The target is a DUF4312 family protein from Clostridiaceae.

Target sequence: MNEELLKEKTLSLTISSEGKTMEELYNSILLKLRKEVYAKAGGYLIQMVPLSFVVKDYHTEEKIEKFLLLFLPKKRVKYFLTAEITVKVKILNSIR

Starting minibinder sequence: DDYSGFSPLELRAIRVLEEFAKRAVRREMRKEKDPSKLTGLFEEIIRRGREFLRENGLAEGLSEEQIERILAALSWIALKYVMKAWPESQ

Predicted complex (target, then binder):
């Protein structure tokens, strides 16, 4: 019944994001990826699975902060990642 | 909540599979330190995850669609561990 309406596509998307931890970075990458997939899918997204993950750029920025009364340096790190992620998606298109 | 919309049976399977995903990623990354060169990693993790569910009775009472949703979640858990391991692999 719905086989003509159910489509599979392979999409390759380049996503850049940042975070204070790798967990935050992962979640930010996923959020942006899902938004990009929804924008390009042309239908209702049923499923998305990763096929490949290619790092295009990875770097960190470090910031050292000192406390006035202690003079103990405090290190803060921010992570940046640009990755090409290939996904397979299942999409439900509208009936016509 | 990455697991919203899963039934209690599905959630139990996913929680067991998280440790499986972590170990599977570690095993594959011992062979190749650059995750971008691990061709077929996610397909292999999904294949082995399906076998794991069957062999441990975790697929009982689950539809084929539920199993596919669990395995899709497993693949994203695996990607999380790949990303966490990336800085250490450099």
């Amino acid at each position: 019944m719905n086989e003509e309406l159910l489509k599979e596509k392979t999409l390759s998307l380049t996503i850049s994001s940042e975070g204070k931890t790798m967990e935050e970075l992962y979640n930010s990458i996923l959020l942006k990826l899902r938004k990009e997939v929804y924008a390009k899918a042309g239908g209702y997204l049923i499923q998305m699975v990763p096929l490949s993950f290619v790092v295009k750029d990875y770097h960190t920025e470090e910031k050292i902060e000192k406390f006035l009364l202690l003079f103990l340096p405090k290190k803060r790190v921010k992570y940046f990642l640009t990755a090409e992620i290939t996904v397979k998606v299942k999409i439900l298109n509208s009936i016509r | 909540d990455d697991y919203s919309g899963f039934s209690p049976l599905e959630l139990r399977a996913i929680r067991v599979l998280e440790e499986f995903a972590k170990r599977a990623v570690r095993r594959e990354m011992r062979k190749e330190k650059d995750p971008s060169k691990l061709t077929g990693l996610f397909e292999e993790i999904i294949r082995r995850g399906r076998e794991f569910l069957r062999e441990n009775g975790l697929a009982e009472g689950l539809s084929e669609e539920q199993i596919e949703r669990i395995l899709a979640a497993l693949s994203w858990i695996a990607l999380k561990y790949v990303m966490k391991a990336w800085p250490e692999s450099q």

All structures and binding changes here are a model's predictions, computed rather than measured.

Problem. Binder loop residue S36 rests against target V54, and L79, in binder helix 3, against target F53. How does S36I+L79V compare with the starting design?

Solution. It ranks higher and becomes the working design. I36 stays on V54, while V79 meets target P50 as well as F53. Added nonpolar contact may help, though neither edit is tested alone.

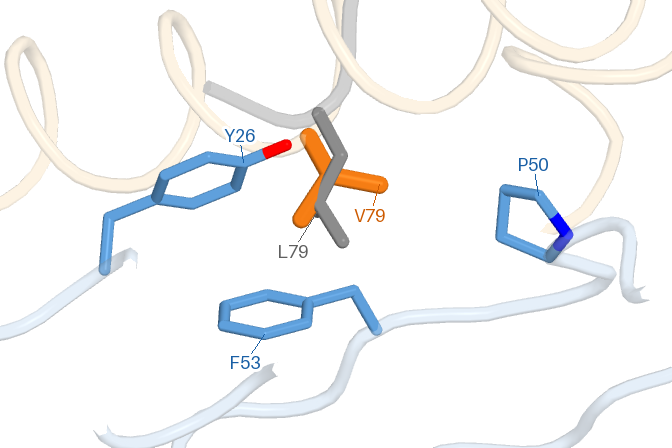
L79V near target Y26, P50 and F53, with the old side chain gray, the new one orange and target residues blue. Here and below, any dashes link polar atoms that lie close in one sampled model; a bond that most other predictions lack is treated as absent in the text.

Problem. In helix 3, S75 touches target P50, V79 touches P50 and F53, and M83 lies among M22, L25, Y26, F53 and L81. W76 covers target L30, L33, M48 to P50 and V87, and hydrogen-bonds to Y26 and the M48 backbone. What does S75G+W76F+V79L+M83I do?

Solution. Predicted affinity decreases sharply. F76 loses the hydrogen bonds, L33 and V87; I83 gains I29 but leaves M22 and L25; G75 and L79 recede from P50. Thinner packing across this hydrophobic surface is the likely cost.

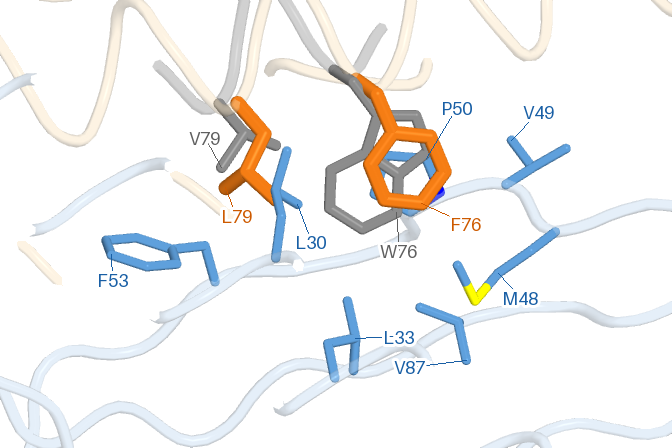
W76F and V79L with target L30, L33, M48, V49, P50, F53 and V87.

Problem. Binder P35, E43 and E68 graze target F53, L51 and Q47, respectively, while P87, late in helix 3, contacts M22 and Y58. How does P35V+E43D+E68R+P87V fare?

Solution. The design is a poorer predicted binder. V87 adds target Y26, but the binder shifts, and its F42 leaves target S52 and F53. That disturbance may outweigh the gains.

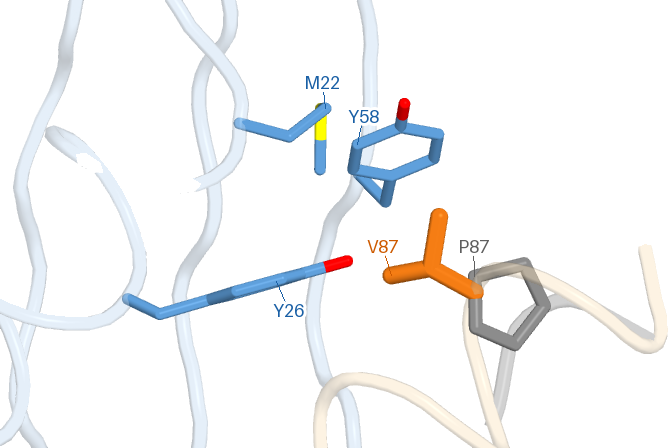
P87V with target M22, Y26 and Y58, the old binder laid onto the new pose.

Problem. Binder I36 touches target V54, and L38 has no lasting contact. W86 lies on target V55 and Y58, and P87 on M22 and Y58. What follows from I36S+L38F+W86Y+P87M?

Solution. This design is predicted to bind more tightly and becomes the working design. S36 and Y86 keep the same partners, F38 stays off the target, and M87 additionally reaches target L25 and Y79. Long, flexible methionine plausibly fills this nonpolar patch better than proline, though the credit is shared.

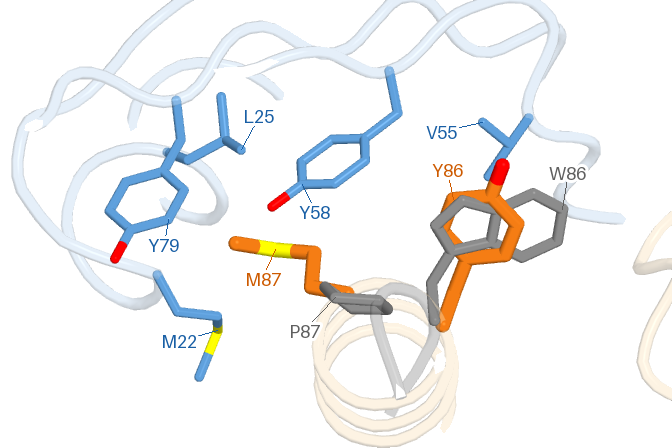
P87M and W86Y with target M22, L25, V55, Y58 and Y79.

Problem. Binder S36 touches target V54, and E68 skims Q47. M83 and M87 share target M22 and L25, with M83 also on Y26 and F53, and M87 on Y58 and Y79. Where does S36H+E68Q+M83N+M87G rank?

Solution. Far lower, and the model cannot place the binder reliably. Polar asparagine and glycine, which lacks a side chain, probably cannot replace the methionines' hydrophobic bulk.

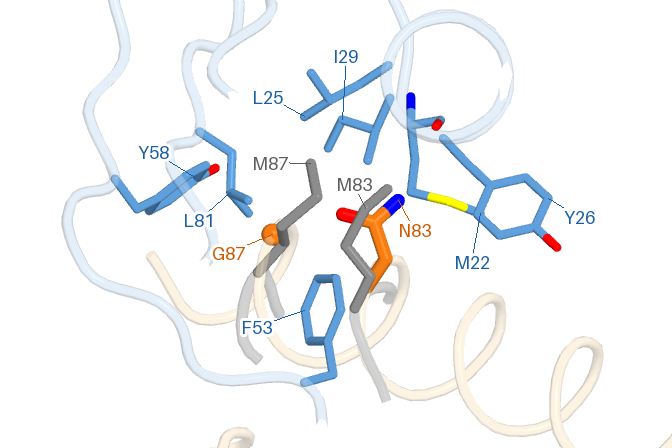
M83N and M87G laid onto the earlier pose, with target M22, L25, Y26, I29, F53, Y58 and L81.

Problem. F42, in binder helix 2, lies along target strand residues P50 to F53, and E43 brushes L51. S36 meets target V54, and M87 the patch around M22 and Y58. Does S36V+F42Q+E43R+M87F help or hurt?

Solution. It is predicted to bind worse. F87 extends to target H59, T60 and L81, and binder F38 moves onto the strand, but Q42 hardly reaches it and V36 leaves V54. Glutamine may be a poor substitute for a ring lying along the strand.

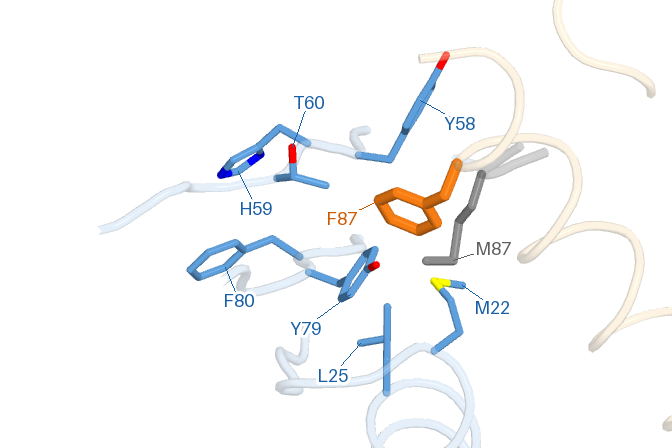
M87F with target M22, L25, Y58, H59, T60, Y79 and F80.

Problem. Binder D2 has no stable partner, and Q90 touches target Y58. F42 lines the target strand, and W76 covers the patch around L30 and M48. What is the effect of D2L+F42R+W76I+Q90N?

Solution. Predicted affinity falls steeply, and no dependable pose emerges. Putting a charge at 42 while shrinking 76 may weaken both hydrophobic contacts at once.

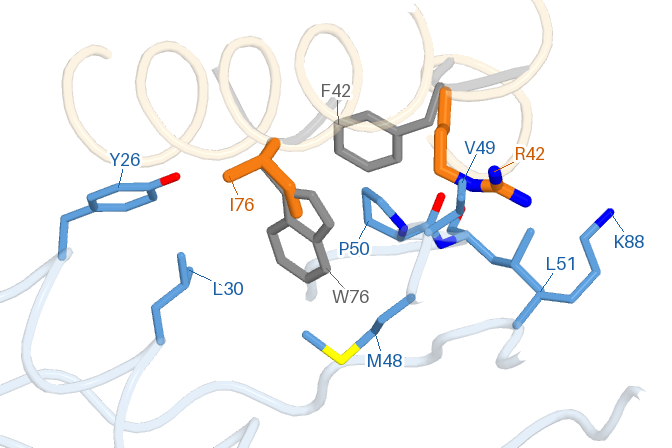
W76I and F42R laid onto the earlier pose, with target Y26, L30, M48, V49, P50, L51 and K88.

Problem. In helix 2, E43 and I46 lightly touch target L51 and V49. In helix 3, K80 leans on target M22 and Y26, and Y86 on V55 and Y58. How does E43Q+I46N+K80I+Y86M compare?

Solution. It is a much poorer predicted binder. I80 and M86 keep their partners, but N46 leaves the target, binder W76 loses its hydrogen bond to target Y26, and M87 slips off L25. These modest changes do not clearly explain so large a drop.

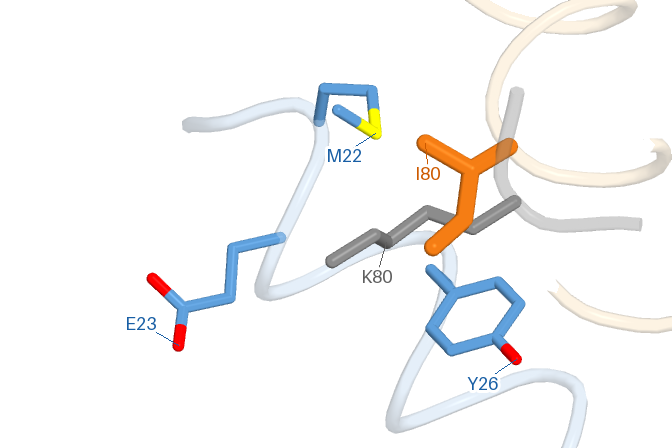
K80I with target M22, E23 and Y26.

Problem. Binder E43 grazes target L51, S75 meets P50, and M83 and M87 both reach M22 and L25. What happens with E43D+S75A+M83N+M87I?

Solution. The design is predicted to bind far more weakly. D43 and A75 change little, but N83 retains only target F53, and I87 only M22 and Y58. Shorter side chains apparently leave the target helix poorly covered around L25.

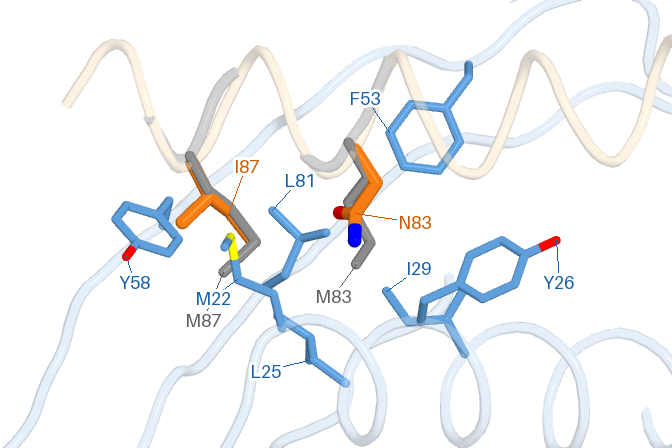
M83N and M87I with target M22, L25, Y26, I29, F53, Y58 and L81.

Problem. Binder I46 skims target V49, A72 skims Q47 and V49, and I77 skims Y26. Y86 rests on target V55 and Y58. How does I46L+A72V+I77V+Y86E rank?

Solution. It ranks lower. V72 sits more firmly on Q47 and V49, and L46 and V77 remain marginal, but E86 loses target Y58. A carboxylate probably suits that aromatic neighbor less well than a ring does.

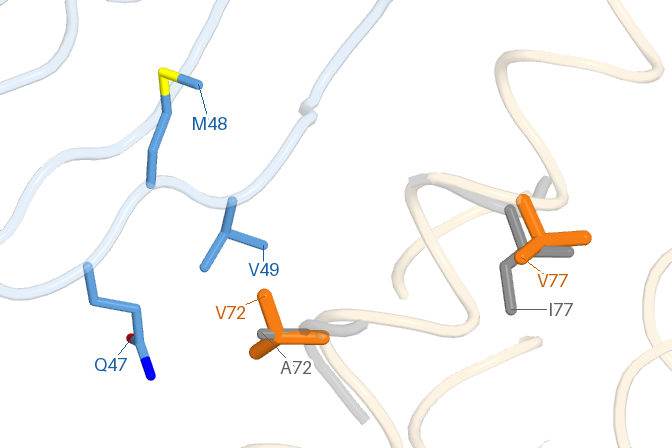
A72V and I77V with target Q47, M48 and V49.

Problem. Binder K22 has no regular contact, and E43 brushes target L51. W76 spans target L30, L33 and M48 to P50, and Y86 meets V55 and Y58. What does K22R+E43F+W76L+Y86W do?

Solution. Predicted affinity decreases. The binder shifts, and L76 meets target L30, L33, R34 and M48, without P50 or the hydrogen bonds. W86 keeps its partners, but binder S36 leaves target V54 and F42 leaves L51. The altered seating may matter more than any single side chain.

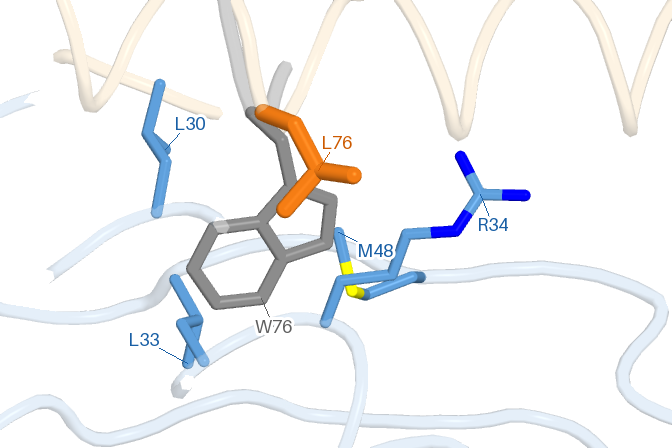
W76L with target L30, L33, R34 and M48, the old binder laid onto the new pose.

Problem. In helix 3, S75 sits against target P50, and I77 just reaches Y26. What comes of S75M+I77W?

Solution. The design is predicted to bind worse. M75 adds target V49, while W77 finds no lasting partner. The contacts offer little explanation, though the extra bulk may fit poorly.

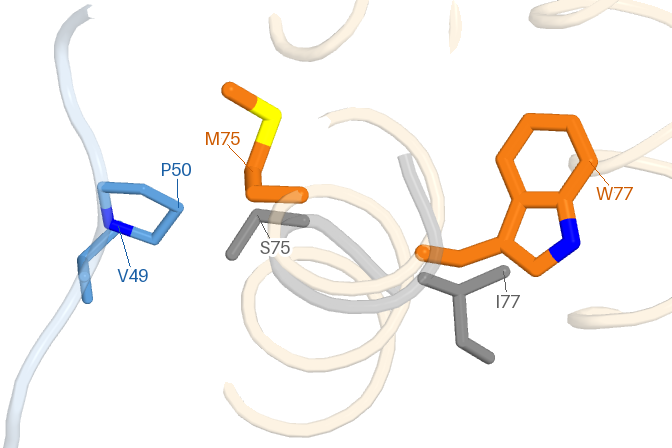
S75M and I77W with target V49 and P50.

Problem. Binder E28 and E51 make no regular target contact. W76 covers the patch around target L30 and M48 and forms hydrogen bonds, while V79 touches P50 and F53. How does E28Q+E51R+W76L+V79L fare?

Solution. It is a better predicted binder and becomes the working design. L76 touches just target M48 and P50, but L79 and K80 now reach L30, and binder P35 and V82 settle on F53. Q28 and R51 stay off the target, though they make the binder more positive. W76L earlier appeared in a lower-ranked design with V79, so the leucines may work as a pair, but no variant isolates this.

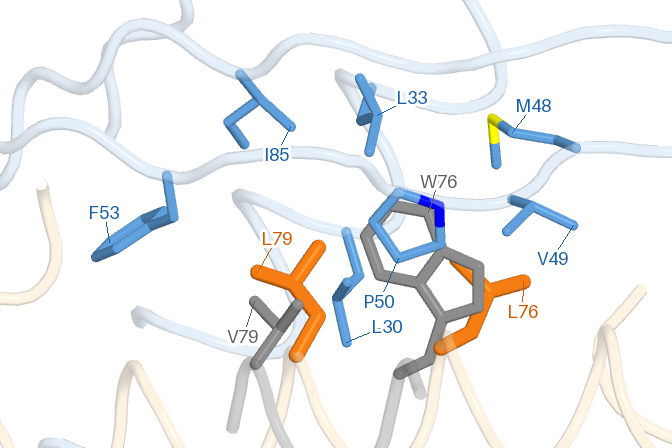
W76L and V79L with target L30, L33, M48, V49, P50, F53 and I85.

Problem. Binder I46 and E88 graze target V49 and M22, while A72 touches Q47 and Q90 touches Y58. What is the effect of I46F+A72I+E88W+Q90E?

Solution. The design ranks much lower and has no reliable pose. Larger side chains at the edges of the interface may crowd the target, but the cause is uncertain.

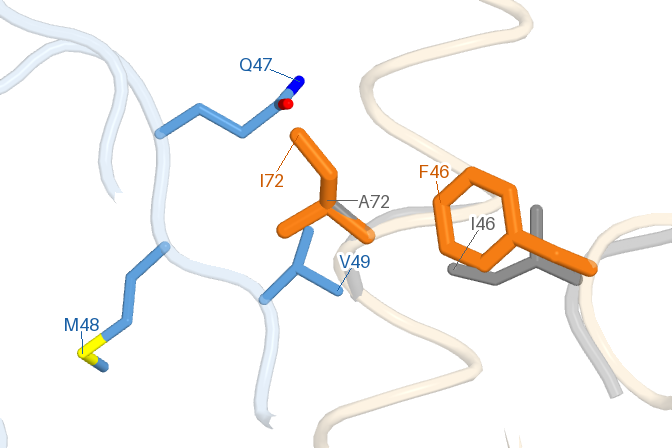
A72I and I46F laid onto the earlier pose, with target Q47, M48 and V49.

Problem. Binder L17 has no steady partner, S75 meets target P50, and L76 meets M48 and P50. M87 contacts target M22, L25, Y26 and Y58. How does L17I+S75G+L76W+M87L compare?

Solution. Predicted affinity is about the same, so the working design stands. L87 preserves methionine's contacts, and G75 only skims the target. W76 reaches target L33, R34, V37 and M48, while binder L79 loses F53. Gains and losses seem to balance.

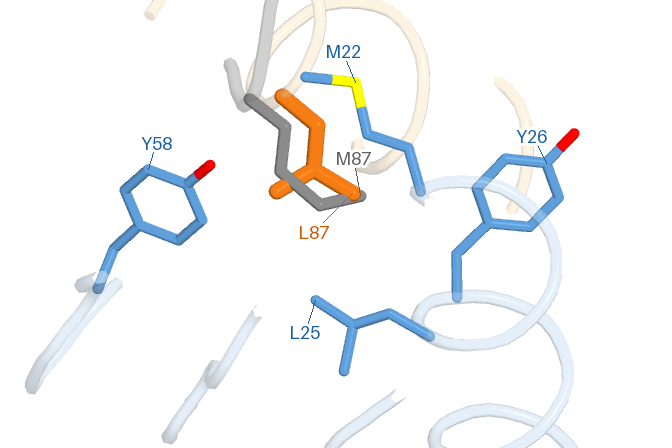
M87L with target M22, L25, Y26 and Y58.

Problem. Binder D1 forms a salt bridge with target R34. L76 touches target M48 and P50, V82 touches F53, and M83 lies among Y26, I29, L30 and F53. What follows from D1F+L76E+V82I+M83H?

Solution. It is predicted to bind much more weakly. The binder shifts, F1 leaves the target, and E76 pairs with R34 instead, abandoning M48 and P50. I82 keeps F53, but H83 loses I29 and L30. Polar groups probably suit this hydrophobic center poorly, even with a salt bridge.

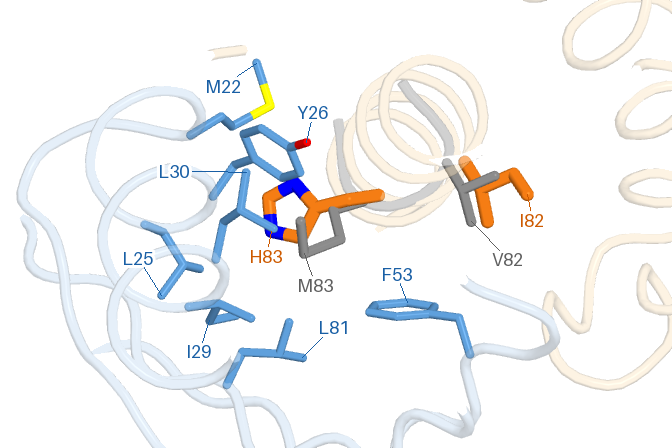
M83H and V82I with target M22, L25, Y26, I29, L30, F53 and L81.

Problem. Binder K80 and K84 lean on target Y26, with K80 also on L30. Y86 and Q90 meet target Y58, with Y86 also on V55. Where does K80F+K84H+Y86E+Q90R rank?

Solution. It ranks far lower, with no trustworthy placement. Lysine's flexible stem can lie on Y26 while its charge stays in water, which rings may not mimic. Losing the aromatic at 86 could also contribute.

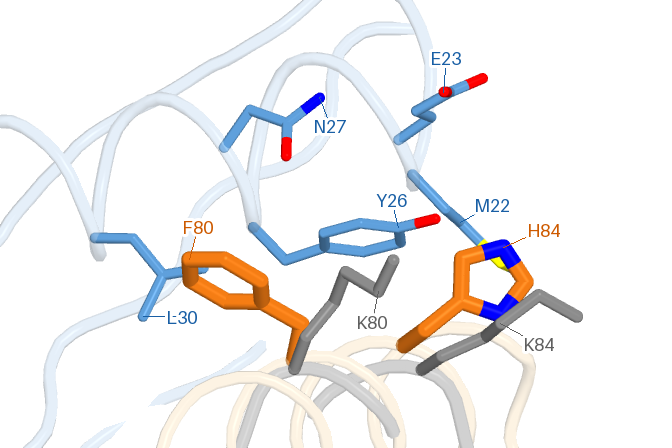
K80F and K84H laid onto the earlier pose, with target M22, E23, Y26, N27 and L30.

Problem. Binder L9, K33 and I45 have no lasting target contact. S36 touches target V54 and forms a backbone-to-backbone hydrogen bond with F53. What does L9E+K33P+S36G+I45V do?

Solution. The ranking is essentially unchanged, and the working design stays. G36 loses V54 but keeps the hydrogen bond, which needs no side chain. The other edited residues remain off the target, which probably explains the tolerance.

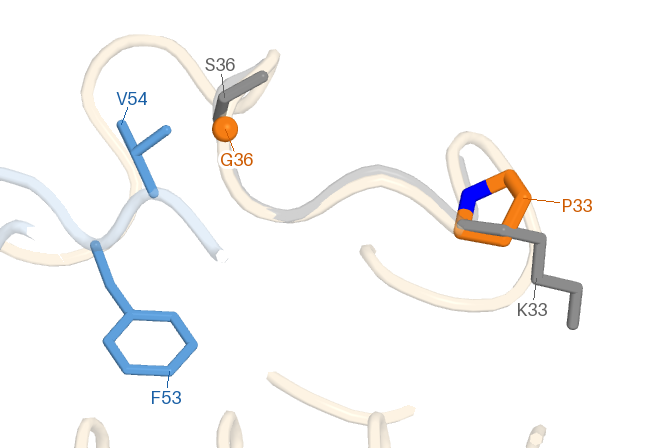
S36G and K33P with target F53 and V54.

The best design overall carries E28Q+L38F+E51R+W76L+W86Y+P87M relative to the start. It is predicted to bind far better, with a confidently modelled interface.

Final sequence: DDYSGFSPLELRAIRVLEEFAKRAVRRQMRKEKDPSKFTGLFEEIIRRGRRFLRENGLAEGLSEEQIERILAALSLIALKYVMKAYMESQ

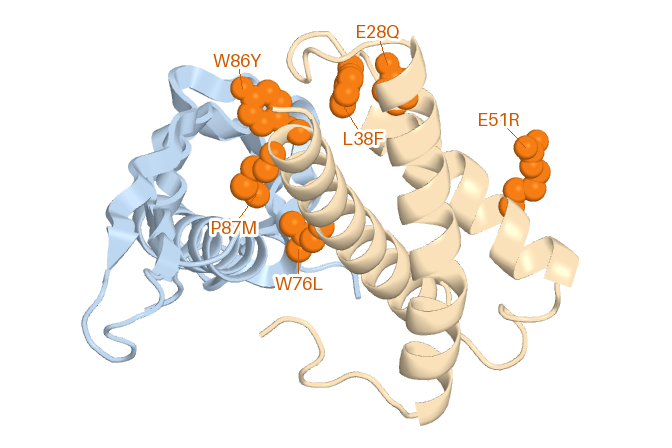
The final complex, with the target pale blue, the binder pale orange and side chains that differ from the start as orange spheres.

The predictions favor a binder that lays a hydrophobic face of helix 3 across the target's helix and neighboring strand. Methionine at binder 83 covers target Y26, I29, L30 and F53, and every design replacing it ranks far lower. Methionine or leucine at 87 reaches target M22, L25 and Y58. Position 76 suits leucine or tryptophan, depending on its neighbors, and the best design pairs L76 with L79 over target M48, P50, L30 and F53.

Around that core, the predictions favor phenylalanine at binder 42 along target P50 to S52, an aromatic at 86 on V55 and Y58, and lysines at 80 and 84 beside Y26. Small residues suit 72 and 75, while 36 tolerates several side chains and can bond to target F53 through its backbone. They disfavor polar or charged replacements at 42, 76, 83 and 86, very short side chains at 87, and added bulk at 72, 75 and 77. Because the edits came in groups, each preference remains an inference.